Mutating a nanobody against a KTSC domain protein

The target is a KTSC domain-containing protein from the Rhizobium/Agrobacterium group.

Target sequence: METIAIKSRIIVAMQYDKAQQHLSLEFRNGERRLFAGVPRNVVMKMARATSPGEYYIANVRAQFTRIAT

Starting nanobody, numbered sequentially along the chain: EVQLLESGGGLVQPGGSLRLSCAASGRTSSIYAEGWFRQAPGKGREFVATIFVSSGNTYYGDSVKGRFTISRDNSKNTAYLQMNSLRAEDTAVYYCAALVTKDGEYDPRTEKLYWGQGTQVTVSS

The two are predicted to dock like this:
Amino acid sequence: METIAIKSRIIVAMQYDKAQQHLSLEFRNGERRLFAGVPRNVVMKMARATSPGEYYIANVRAQFTRIAT
Amino acid sequence: EVQLLESGGGLVQPGGSLRLSCAASGRTSSIYAEGWFRQAPGKGREFVATIFVSSGNTYYGDSVKGRFTISRDNSKNTAYLQMNSLRAEDTAVYYCAALVTKDGEYDPRTEKLYWGQGTQVTVSS
């Protein structure tokens, strides 16, 4: 599990498991979400986006399968 | 609740253009973002475009950037996808989606995602 630095008002922590392609997000309100099948290049694009929160909502939230946590 | 009605799909030649519409009804004042996804036979769902209501920011999938334009008429609660320079690989069912949140602020605990039924776009010579 790799911790990836992120600057966002909405997403406070991002962790990525390269072997399983699992993306873990923690939101400012304490909500956590785990996504399956997320390619690493998508994770890095989100972390580097001008607004990682909008990138997540646009590119990740509906595109990848959410795993119950 | 929000309902989405898609229109504008059809058959078009390579290099042609289409404009998709997604009319929202119901509690539309709570819409935070609207967008389009597509799914071709045998493939996973692909992100196409998103527009954020408050910021006005737009995001595009890499495969459509420069060719597709998303816009929104807030008075009609309708999102549009202008598709130019269409290619065979753009053939898919296009789905409109709307993300609803409270009070114009994104909150993952209260957000709801609504989907249209899809409209077929076929690019063939």

All structures and binding outcomes here are computed predictions, not assay results.

Round 1 was F52Y/R109Y. In CDR2, F52 sat against target E54, I57 and A58, while R109 in CDR3 contacted target N29 and E31 and hydrogen-bonded to the N29 backbone. When the pair was modeled, the complex was destabilized. No reliable binding pose emerged, so there were no new contacts to interpret, and the starting design remained the parent.

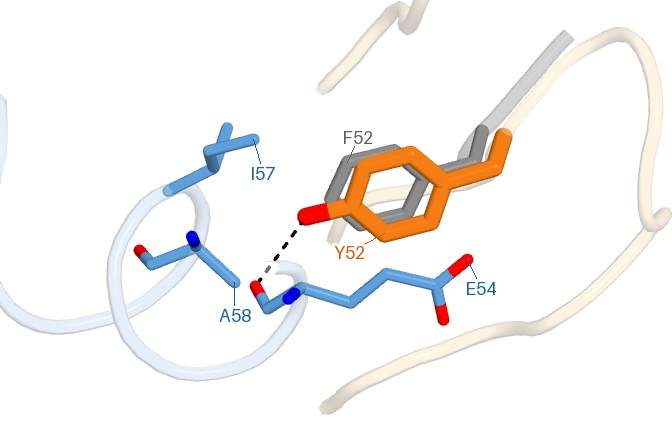
F52Y beside target E54, I57 and A58, with the old side chain gray, the new one orange and target residues blue. Dashes in these pictures mark polar contacts in a single prediction; the text goes by what most predictions agree on, which may be fewer bonds.

Round 2 tried L113D in CDR3, where leucine rested against target R61. Basically, it pushed predicted binding upward. D113 formed a salt bridge with that arginine, and a complementary charge probably suited it better than hydrocarbon did. This became the parent.

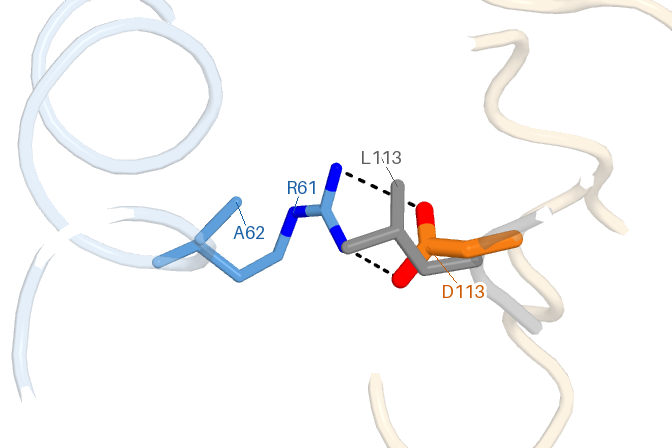
L113D with target R61 and A62.

Round 3 combined E34I in CDR1 with T101I in CDR3, neither position being in steady contact with the target. Predicted affinity improved, and both were carried forward. The isoleucines made no lasting contact either, though several interactions from the starting design reappeared, including binder W115 against target A62. An indirect effect on loop shape is possible, but the contacts did not reveal a cause.

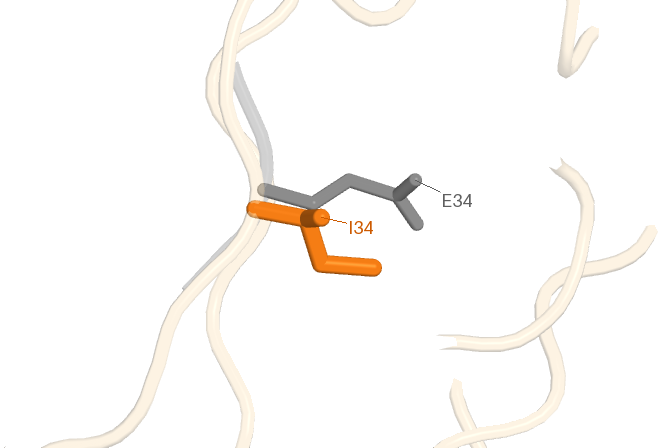
E34I, with no target residue near enough to draw.

Round 4 was I101T/D113E. I101 had no regular target partner, and D113 paired with target R61. The modeled complex was destabilized, so the parent stayed. E113 kept the salt bridge and T101 stayed off the target, while binder W115 lost touch with target A62. The longer acid may have fitted less well, or the isoleucine may have been missed.

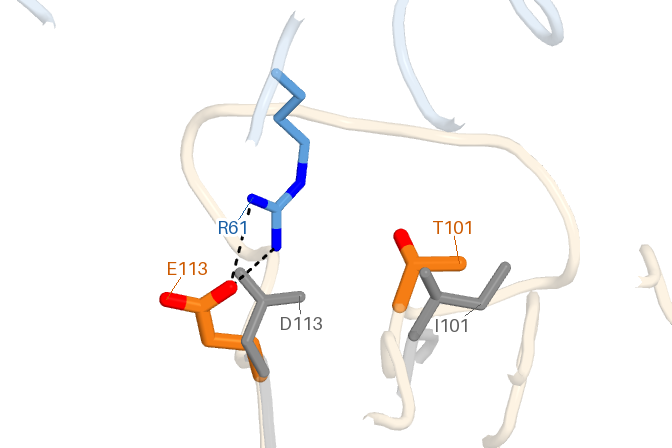
D113E and I101T with target R61.

Round 5 tested Y32R/L99N. Y32 in CDR1 only grazed target I57, and L99 in CDR3 leaned on target R61. Together they pushed predicted binding sharply downward and were dropped. Both new residues contacted target I57, a hydrophobic partner that likely suited polar groups poorly. Binder E111 also lost its salt bridge to target R33, and binder R109 let go of target N29.

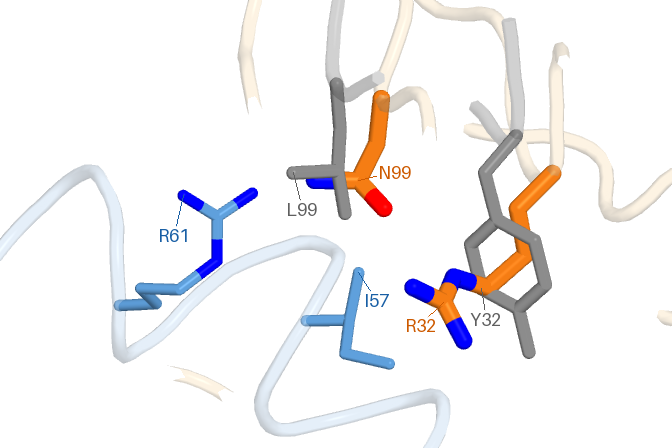
L99N and Y32R with target I57 and R61.

Round 6 brought F52N/P108Y. F52 covered target E54, I57 and A58, while P108 in CDR3 nestled against target F27, N29 and E31, its backbone hydrogen-bonded to target R33. Expected affinity was greatly reduced, and the parent stood. The model could not place this variant with confidence. Losing the aromatic ring at 52 or crowding the site at 108 could each have been responsible.

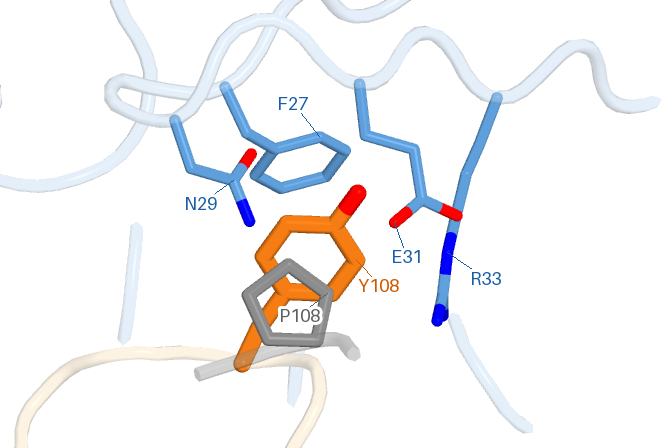
P108Y with target F27, N29, E31 and R33.

Round 7 was Y106W/R109T, both in CDR3. Y106 lay against target I10 and I57, and R109 held target N29. In the model, these mutations destabilized the complex, and neither was kept. W106 reached target F27 and Y56 as well, but T109 had no steady contact. The extra aromatic packing may not have made up for releasing N29, though the tryptophan could also have been a poor fit.

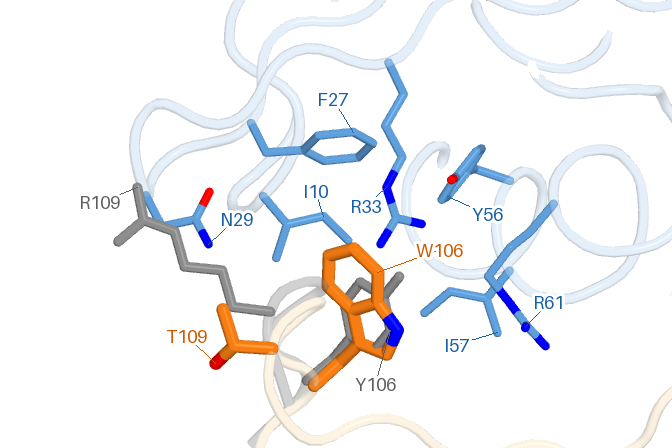
Y106W and R109T among target I10, F27, N29, R33, Y56, I57 and R61.

Round 8 tried D113Y alone, at the residue salt-bridged to target R61. It sent predicted binding steeply downward and was discarded. Tyrosine packed against target R61 and A62, and binder Y32 and L99 picked up contact with target I57. With both neutral residues tried at 113 falling short of aspartate, charge pairing seemed to matter more here than contact area.

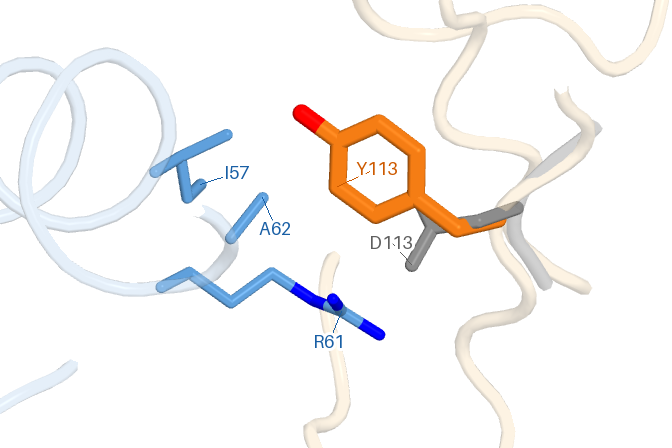
D113Y with target I57, R61 and A62.

Round 9 tested Y106V, replacing the ring that rested on target I10 and I57. Computed affinity was much reduced, leaving the parent in place. Valine hardly reached either isoleucine, and binder P108 and R109 each lost an interaction with target N29. It was probably too short to fill this hydrophobic patch and steady the rest of the loop.

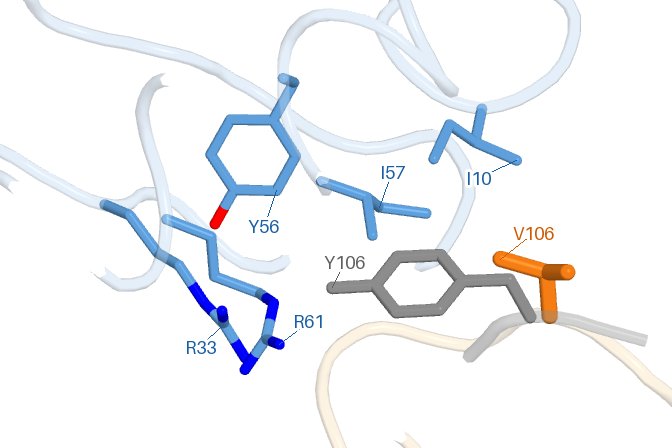
Y106V with target I10, R33, Y56, I57 and R61.

Round 10 was S55G/Y59T in CDR2. Both original residues hydrogen-bonded to target E54, and Y59 also lay across target E54, Y55 and A58. When this was modeled, the complex was destabilized, so it went no further. Glycine made no steady contact, and threonine only brushed target A58. Giving up both the hydrogen bonds and the coverage of the target helix was the likely cost.

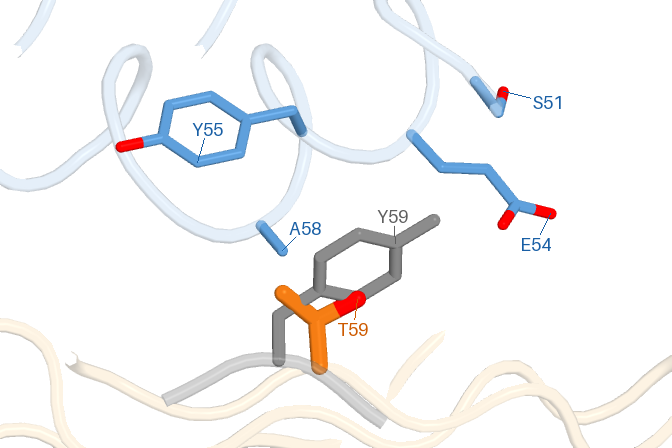
Y59T with target S51, E54, Y55 and A58.

Round 11 took R109Y on its own, where arginine contacted target N29 and bonded to its backbone. Basically, it pushed predicted binding downward, and the parent was retained. Tyrosine settled against target N29 and E31 without that hydrogen bond. Arginine may have been preferred as a flexible donor, or for its positive charge near the acidic E31.

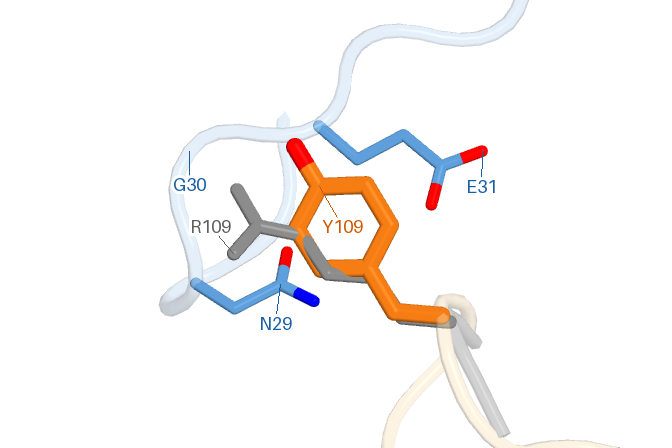
R109Y with target N29, G30 and E31.

Round 12 paired Y32I with R109F. Y32 was at the fringe of target I57, and R109 was bonded to target N29. Predicted affinity was reduced, and both were left behind. I32 made no regular contact, while F109 packed on target N29 and E31 as tyrosine had. That fitted the idea that a ring was a poor substitute for this arginine, although Y32I may have contributed.

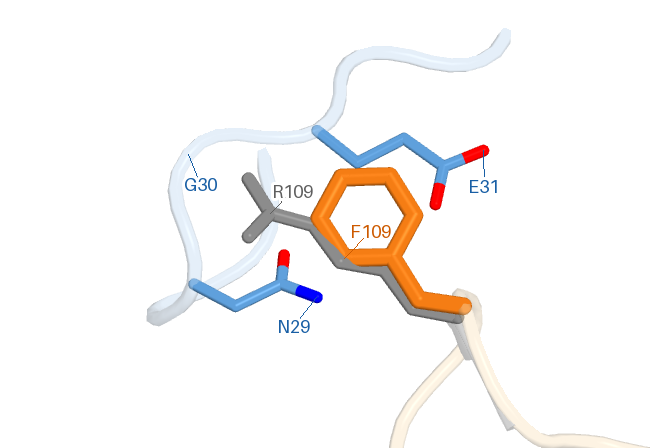
R109F with target N29, G30 and E31.

Round 13 was F52P/D113R, changing the ring over target E54, I57 and A58 and the acid paired with target R61. The modeled complex was strongly destabilized, so the parent stayed. Proline touched only E54, and R113 put a positive charge beside the target arginine. Binder framework residues R45 and F47 also lost contacts along the target helix. Lost packing and charge repulsion plausibly both played a part.

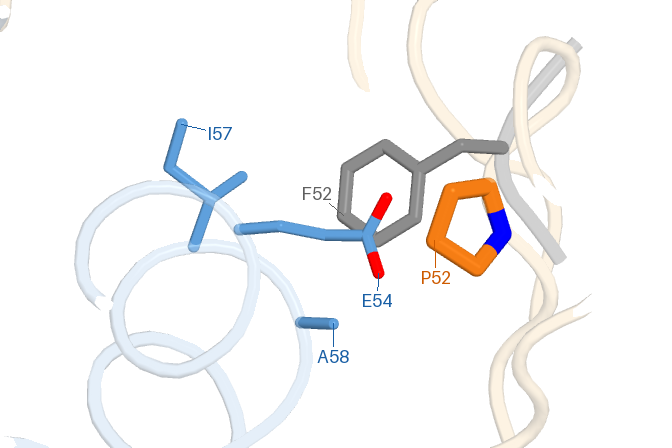
F52P with target E54, I57 and A58.

Round 14 tried Y106L/D107G in CDR3. Y106 contacted target I10 and I57, and D107 hydrogen-bonded to target N29. The pair moved predicted binding downward and was not adopted. Leucine packed against target I10, F27 and Y56, with a backbone hydrogen bond to N29, while glycine merely skimmed target E31 and R33. Binder P108 lost its packing, which suggested that the loop had shifted, perhaps helped by glycine's flexibility.

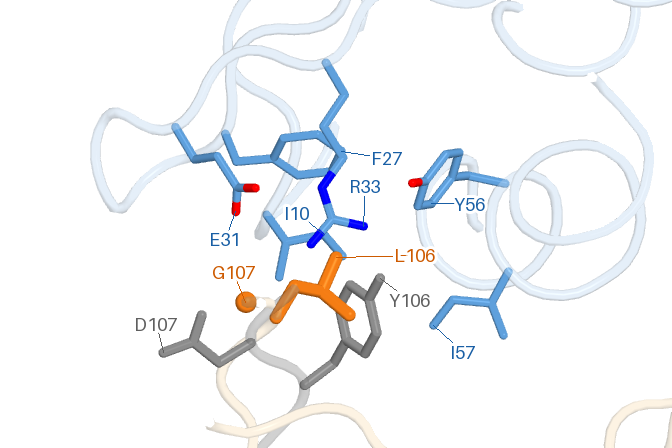
Y106L and D107G with target I10, F27, E31, R33, Y56 and I57, the old binder overlaid on the new pose.

Round 15 tested P108E, at the proline tucked against target F27, N29 and E31. Expected affinity was essentially unchanged, and the parent kept its proline. Glutamate packed against target F27, E31 and R33, preserved the backbone bond to R33 and added a hydrogen bond to N29. Those gains may have been offset by a less rigid loop or by the like charge of target E31.

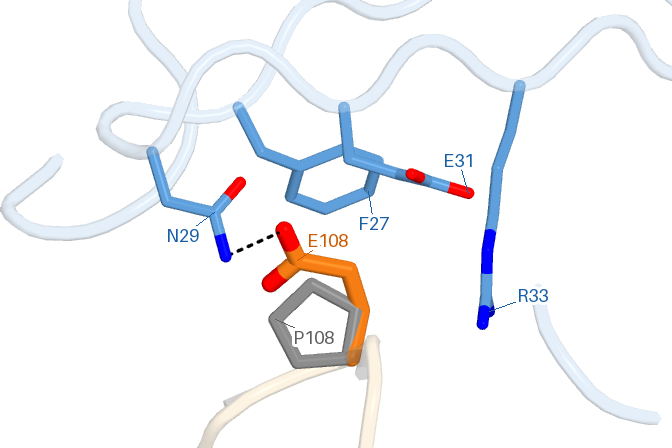
P108E with target F27, N29, E31 and R33.

Round 16 was N57R/Y59M in CDR2. Both residues hydrogen-bonded to target E54, with Y59 also spanning target E54, Y55 and A58. When the pair was modeled, the complex was stabilized, making this the new parent. R57 formed a salt bridge with E54, and methionine preserved the packing that threonine had lost in round 10. The charge pair probably compensated for the hydrogen bonds given up, including those from binder S55 and R109, though neither mutation was tested alone.

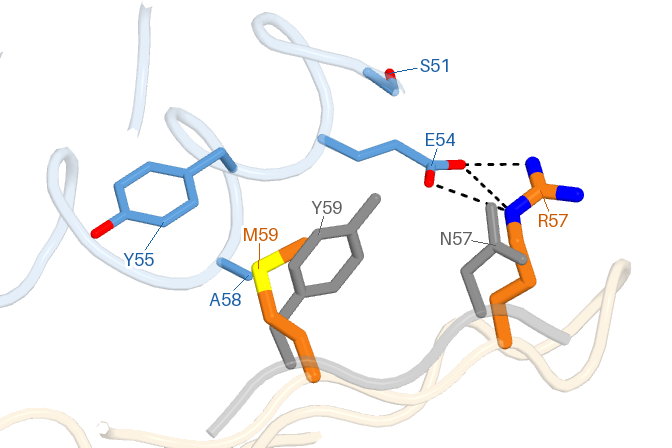
Y59M and N57R with target S51, E54, Y55 and A58.

The best design overall carried E34I/N57R/Y59M/T101I/L113D. It had a confidently modeled interface and was predicted to bind far better than the starting nanobody.

Final sequence: EVQLLESGGGLVQPGGSLRLSCAASGRTSSIYAIGWFRQAPGKGREFVATIFVSSGRTMYGDSVKGRFTISRDNSKNTAYLQMNSLRAEDTAVYYCAALVIKDGEYDPRTEKDYWGQGTQVTVSS

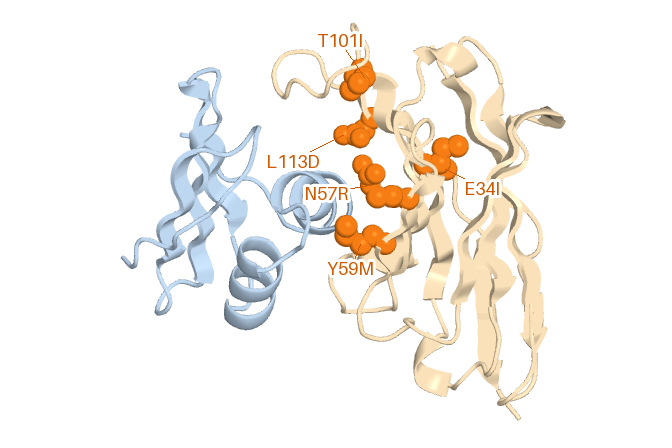
The final complex, with the target pale blue, the binder pale orange and the mutated side chains as orange spheres.

For this target, the predictions favored complementary charges around a well-packed hydrophobic center. The clearest case was aspartate at binder 113 facing target R61, alongside binder E111, which bridged target R33 and R61. Arginine at binder 57 supplied the matching charge for target E54. Between them, the best design covered target I10, Y55, Y56, I57 and A58 with large side chains: F52, M59 and Y106. Valine at 106 was heavily disfavored, and no variant replacing F52 did well, although each carried a second mutation.

Around target N29, the predictions favored keeping binder D107 and R109, with proline or glutamate acceptable at 108. Binder framework residues F37, R45, F47 and W115 lined target A58 to Q63, and binder D62 paired with target K45, but these were never varied. The isoleucines at binder 34 and 101 helped as a pair without steady target contact. The changes to avoid, going by the models, were neutral or positive residues at 113, aromatics at 109, short side chains over the hydrophobic center, and the polar pair at 32 and 99.